# Mutating a minibinder against a nuclear transport factor 2 family protein

The target is a nuclear transport factor 2 family protein from Erythrobacteraceae.

Target sequence: MRTGKIQAIAALGLTAILSGPALAETPDKRGIAAFVAAAQKATSTGEPEDIEAYVAFMTPDVVDEHVPYGVEFTGRDFFRENLPNKAQTVVSLTYSLDRIVRGQDFALVSYDYESIERAGEETVTYTGRWILSLEYDEAGLVKRIRRFRG

Starting binder: SEEIEKKKKEVRELFDTELVEKYFKEGKFSKALEMLIDFMKKYPKLVFAAMLVQEEEMKNAGLKTGSVSD

Predicted complex (target, then binder):
Amino acid sequence: MRTGKIQAIAALGLTAILSGPALAETPDKRGIAAFVAAAQKATSTGEPEDIEAYVAFMTPDVVDEHVPYGVEFTGRDFFRENLPNKAQTVVSLTYSLDRIVRGQDFALVSYDYESIERAGEETVTYTGRWILSLEYDEAGLVKRIRRFRG
Amino acid sequence: SEEIEKKKKEVRELFDTELVEKYFKEGKFSKALEMLIDFMKKYPKLVFAAMLVQEEEMKNAGLKTGSVSD
């Protein structure tokens, strides 16, 4: 049993299992990095296999909240329907994972991005940083993504 | 950098990091997260600095954190 916090249950040297509502548990650092890598791959390629690998990290009713734009989208189907078109504009996409802050049932993730995209007959390079808030269900699947400009 | 340290100072002045740390220590994670998300929505220019401050406060409280780049 993994514990991620200084809490009263650690003082007794016992791992407590709560029997009420199931407790969500955040994946370890490698699992969170794998989520970011899957996002990069699916967004870069738009291939069905890559998109399925990405949404497999998520609950079926996942909410993807884009905070700077004030919009949100629900369900894995949003990614299946939109990432193929997005990928057609992508020449190159790189996410560089910087920091992960893990809580019991959430993570904050920062990553830098470089996206080289087609703009008519030219290419345009976009760079920036996103900060994600990821909320998890009891199976360790992402149930909500909040995207903040970093 | 000097710019990020200035923004972290602004976060500590505007955000009750001690209350959020107390909620984390008491296991009230949903309340702590709600406060942090509300702050980050209200002050979009301080989001990264708020994340860094939160990481520091969790380390000071002995909670697990990590930088992938380290």

Every structure and every effect on binding described here is a computational prediction, not a measurement.

## 1. Position 51

The first candidate changes M to Q at position 51, in the binder's fourth helix. The methionine lies against target R99, V101, L108, V109, S110 and I131. Predicted affinity falls sharply, and no reliable binding mode emerges. Glutamine is similar in length, so the likely problem is a polar amide on a largely hydrophobic patch. The starting design remains the current lead.

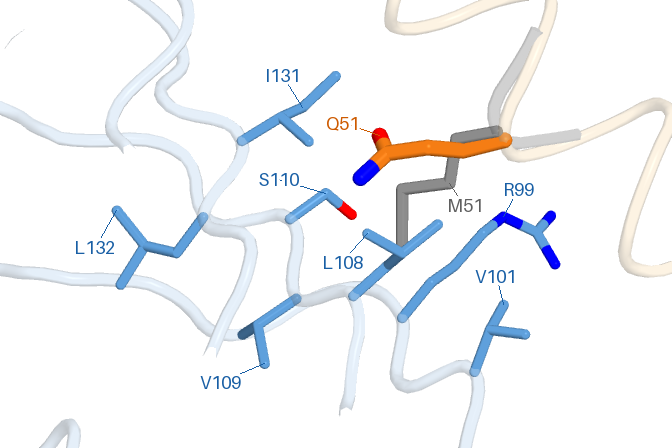
M to Q at position 51 near target R99, V101, L108 and I131, with the old side chain gray, the new one orange and target residues blue. These views use one predicted model apiece and draw its polar contacts as dashes; the text follows the consensus of the predictions, so the two can differ.

## 2. Positions 36 and 68

Two mutations come together: L to E at position 36, in helix 3, and V to D at position 68, in the tail. L36 grazes target L108, while V68 contacts target K29, L97 and I100 and hydrogen-bonds to D98, backbone to backbone. The pair brings a steep fall in predicted affinity and is discarded. The complex is too uncertain to inspect, but either new charge could be costly beside nonpolar groups.

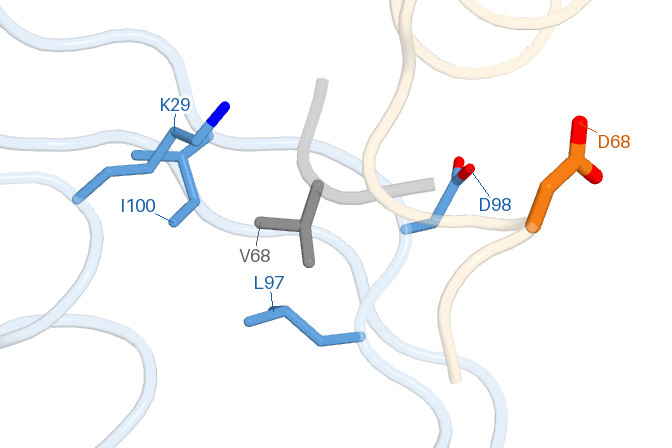
V to D at position 68, with target K29, L97, D98 and I100.

## 3. Positions 48 and 68

Next come F to Y at position 48, in helix 4, and V to I at position 68. F48 rests on target R129 and I131, and V68 holds the tail as above. Predicted affinity rises, and both mutations enter the current lead. The binder shifts on the target, and I68 retains only L97. Y48 keeps the ring's contacts, adds S110 and hydrogen-bonds to target D98. That bond is a plausible cause, though neither mutation is tested alone.

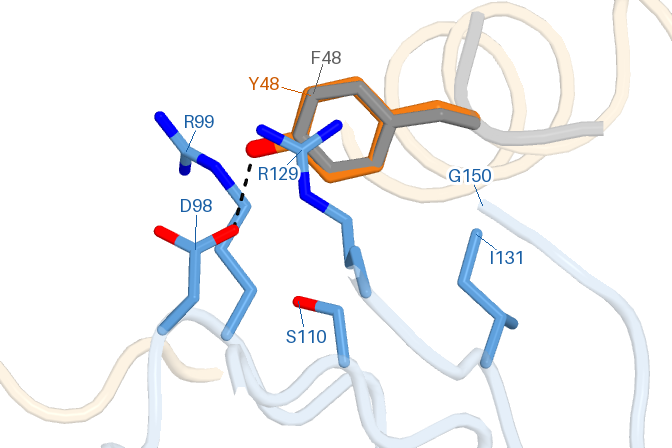
F to Y at position 48, with target D98, S110, R129 and I131.

## 4. Position 33

This candidate makes L to V at position 33, where helix 3 meets target F106 and E135. Predicted affinity holds steady, so leucine stays. Valine keeps F106 but loses E135, while binder K41 picks up target F148. The E135 contact may be minor, or its loss may be offset.

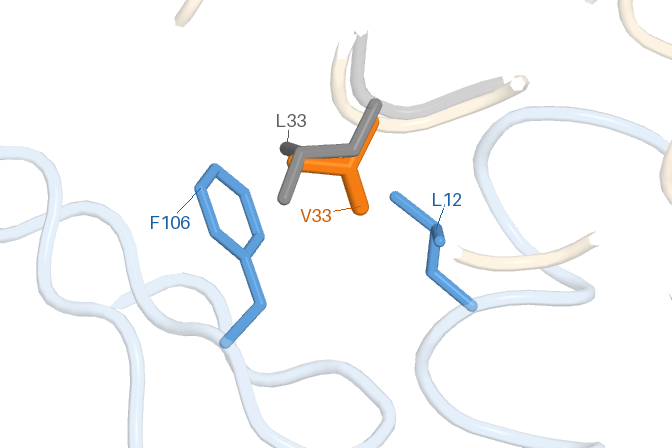
L to V at position 33, beside target F106.

## 5. Positions 4 and 29

Here the mutations are I to L at position 4 and F to E at position 29. I4, in helix 1, has no lasting target contact, and F29, in helix 3, touches target Q104. The result is a rise in predicted affinity, and both are carried forward. L4 stays off the interface. Binder E29 contacts target G103, Q104 and F106 and hydrogen-bonds to the Q104 backbone. This fit against the loop may outweigh repulsion from nearby D105, although L4 could also contribute.

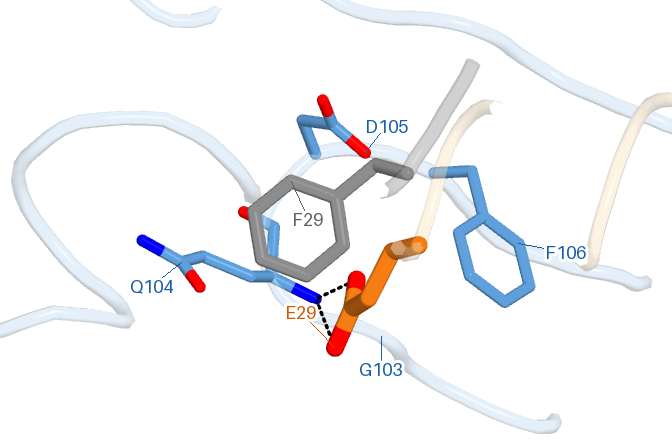
F to E at position 29, with target G103, Q104, D105 and F106.

## 6. Positions 40 and 52

M to N at position 40 is paired with L to V at position 52. M40, in helix 3, covers target F148, and L52, in helix 4, leans on target R99. Predicted affinity falls a long way, leaving no dependable pose, and neither is kept. Both side chains are shorter, asparagine is polar, and valine suits helices less than leucine does. Either change could be responsible.

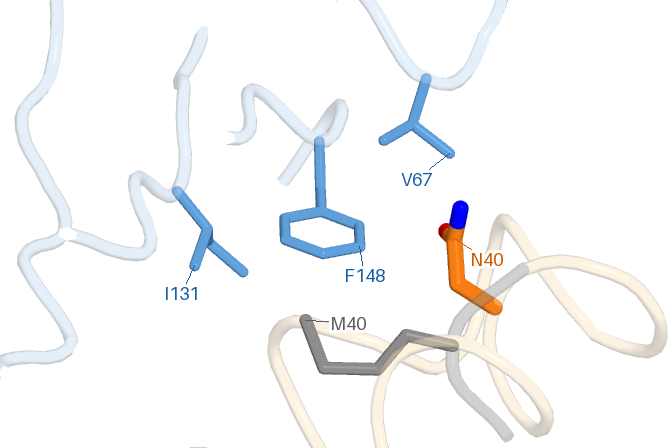
M to N at position 40, with target V67, I131 and F148.

## 7. Position 48

The mutation is Y to Q at position 48. The tyrosine hydrogen-bonds to target D98 and contacts S110, R129 and I131. Without it, predicted affinity falls steeply and the binder cannot be placed reliably. Glutamine can also hydrogen-bond, yet the hydroxyl-free phenylalanine supported a complex, so the aromatic ring probably matters most. Tyrosine stays.

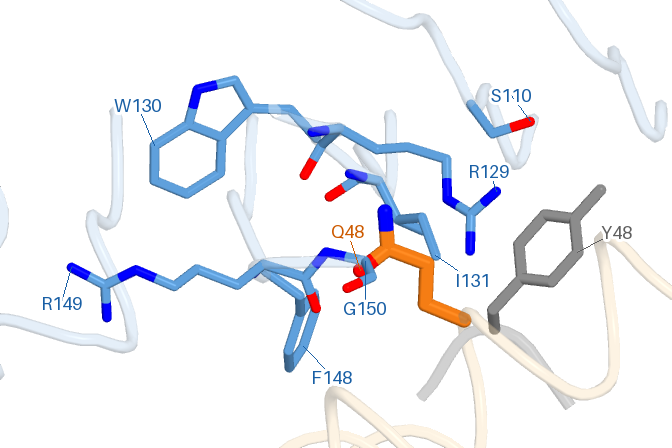
Y to Q at position 48, with target S110, R129, I131 and F148.

## 8. Position 57

This candidate changes E to A at position 57, a helix 4 residue with no persistent target contact. Predicted affinity rises, making this the current lead. A57 does not engage the target either. Binder Y48 gains packing against target D98 and M51 loses V109, which hardly explains the result. Alanine may stabilize the helix that carries them.

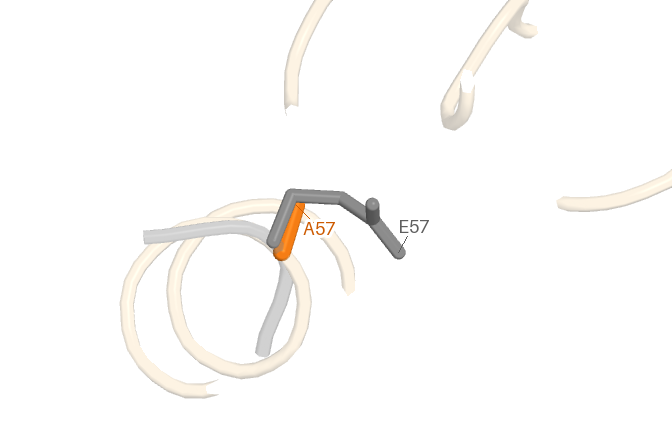
E to A at position 57, with no target residue close enough to draw.

## 9. Position 55

Now consider E to Y at position 55, in helix 4. The glutamate forms a salt bridge with target R99 and touches V101. A large fall in predicted affinity follows, and the mutation is dropped. Tyrosine still contacts both residues but cannot make the salt bridge, which suggests that charge pairing counts for more than bulk here.

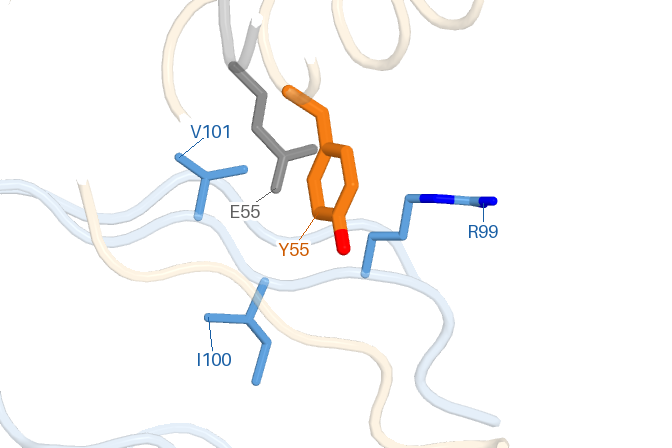
E to Y at position 55, with target R99, I100 and V101.

## 10. Position 65

In the binder's tail, the mutation is T to E at position 65. The threonine touches target V101 and shares a backbone hydrogen bond with R102. Predicted affinity is essentially unchanged, and threonine stays. The glutamate gives up those interactions for packing and a salt bridge with R102, apparently an even trade.

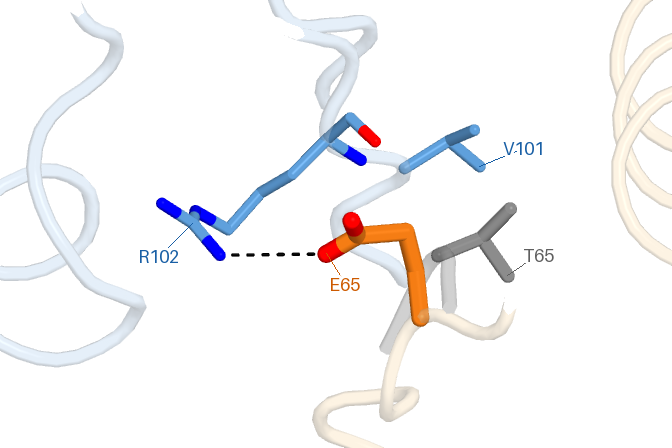
T to E at position 65, with target V101 and R102.

## 11. Positions 68 and 70

This candidate combines I to A at position 68 with D to G at position 70. In the current lead, I68 only brushes target K29 and L97 through I100, and D70 has no regular partner. Predicted affinity barely moves, so neither is adopted. A68 settles against target R99 and I100, while G70 stays free. The tail's end seems not to need large side chains.

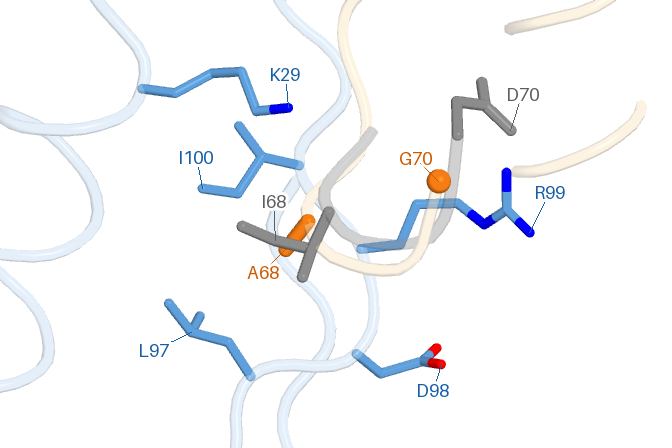
I to A at position 68 and D to G at position 70, with target K29, L97, R99 and I100.

## 12. Positions 33 and 68

L to I at position 33 comes with I to Y at position 68. L33 contacts target F106 and E135, and I68 skims the strand around target R99. Together they make predicted affinity fall, and the current lead stands. I33 loses E135 and binder K41 gains F148, just as in the neutral valine candidate. Y68 lies on target L97, R99 and I100, while binder T65 loses V101. The bulky ring may displace the tail, but its effect is not isolated.

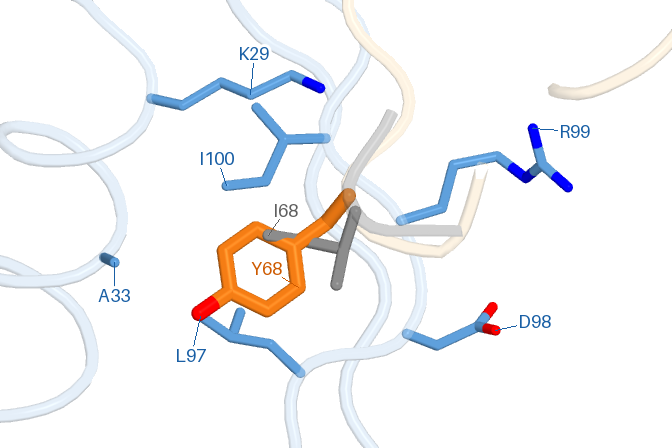
I to Y at position 68, with target K29, L97, R99 and I100.

## 13. Positions 47 and 69

The mutations are V to H at position 47 and S to A at position 69. V47, in helix 4, sits on target I131 and F148, while S69 now has no stable contact. Predicted affinity falls, and both are set aside. H47 keeps F148 and hydrogen-bonds to the target R149 backbone, A69 grazes target K29, and binder E29 gains a bond to the D105 backbone. However, binder positions 47 and 51 both lose I131, and T65 loses V101. The lost hydrophobic packing probably outweighs the new bonds.

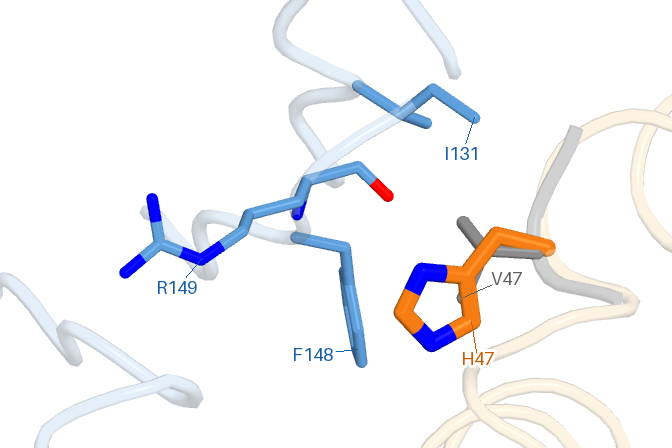
V to H at position 47, with target I131, F148 and R149.

## 14. Positions 41 and 48

Here K to N at position 41 joins Y to K at position 48. K41, in helix 3, forms a salt bridge with target E65, touches V67 and sits near the like-charged R146. Y48 engages target D98, R129 and I131. The fall in predicted affinity is severe, with no trustworthy complex, and the candidate is discarded. Losing the ring may suffice, as with glutamine, but asparagine also removes the charge that pairs with E65.

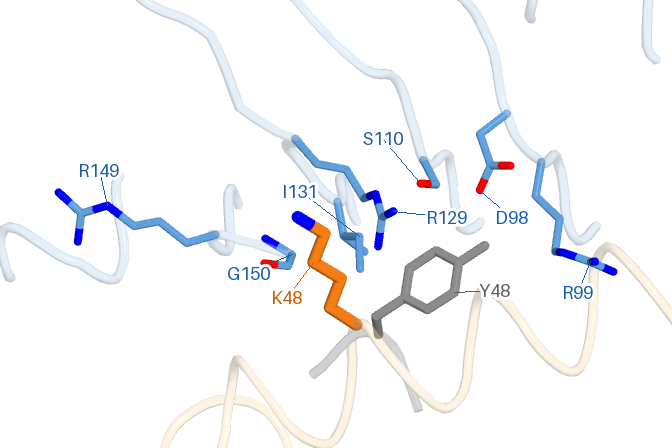
Y to K at position 48, with target D98, R129 and I131.

## 15. Positions 36 and 41

This candidate makes L to R at position 36 and K to E at position 41. L36 now rests on target L108, and K41 pairs with target E65. Predicted affinity falls heavily, the pose becomes uncertain, and neither is retained. Arginine would bring charge to a hydrophobic contact, and glutamate could repel target E65. Their effects cannot be separated.

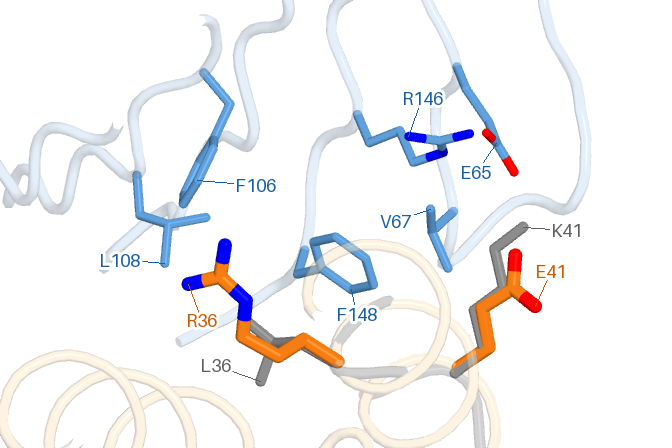
L to R at position 36 and K to E at position 41, with target E65, L108 and R146.

## 16. Position 65

The mutation is T to V at position 65, where the binder touches target V101 and bonds to the R102 backbone. Predicted affinity stays level, and the current lead is unchanged. Valine, shaped like threonine, keeps V101 but loses the backbone bond. Since glutamate is also tolerated, neither that bond nor the hydroxyl appears essential.

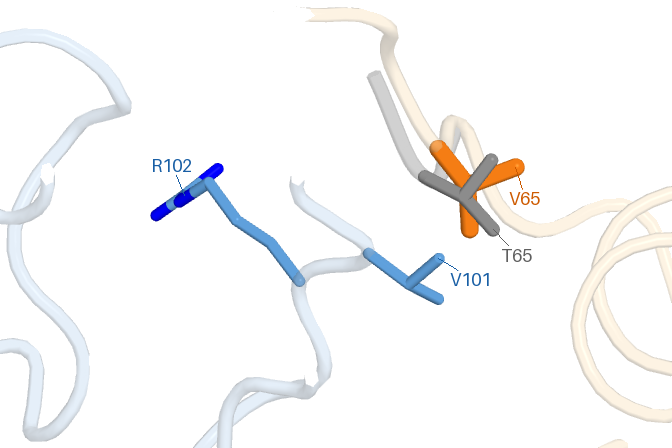
T to V at position 65, with target V101 and R102.

## 17. Position 41

This candidate makes K to R at position 41, whose lysine pairs with target E65 and touches V67 near R146. There is no appreciable change in predicted affinity, so lysine stays. Arginine preserves the salt bridge but loses V67, and binder E34 gains a salt bridge with target R146. Either positive side chain seems to serve.

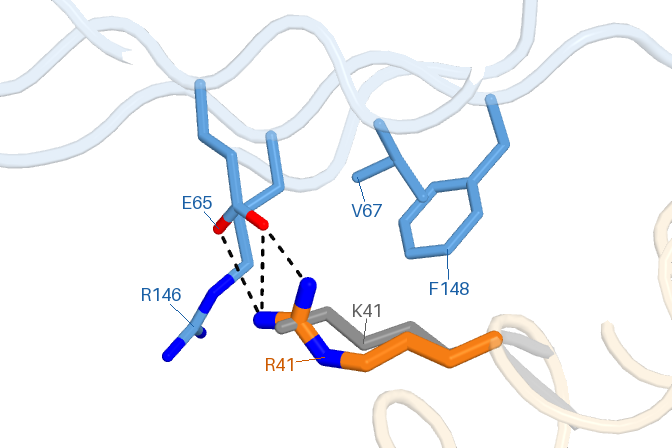
K to R at position 41, with target E65, V67, R146 and F148.

## What the predictions favor

The best design is candidate 8, with a confidently modelled interface and predicted affinity far above the start. It carries I to L at position 4, F to E at position 29, F to Y at position 48, E to A at position 57 and V to I at position 68.

Final binder: SEELEKKKKEVRELFDTELVEKYFKEGKESKALEMLIDFMKKYPKLVYAAMLVQEEAMKNAGLKTGSISD

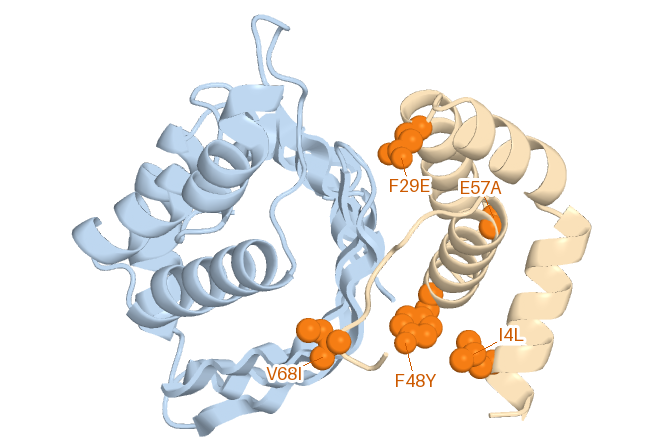
The final complex, with the target pale blue, the binder pale orange and side chains that differ from the start as orange spheres.

The predictions favor a hydrophobic center, formed by binder helices 3 and 4 over target F106, L108, I131 and F148. Single mutations give the firmest evidence: methionine rather than glutamine at binder position 51, an aromatic ring at 48, and glutamate at 55 to pair with target R99. Paired mutations suggest, less firmly, tyrosine at 48 to reach target D98, nonpolar side chains at 36, 40, 47 and 52, a positive charge at 41 facing target E65, and glutamate at 29 against the Q104 loop.

Binder position 33 accepts leucine or valine, position 65 is permissive, and alanine is favored at 57, away from the contacts. The changes to avoid are polar or charged substitutions in the hydrophobic center, loss of the R99 salt bridge and, tentatively, an acidic or bulky residue at position 68.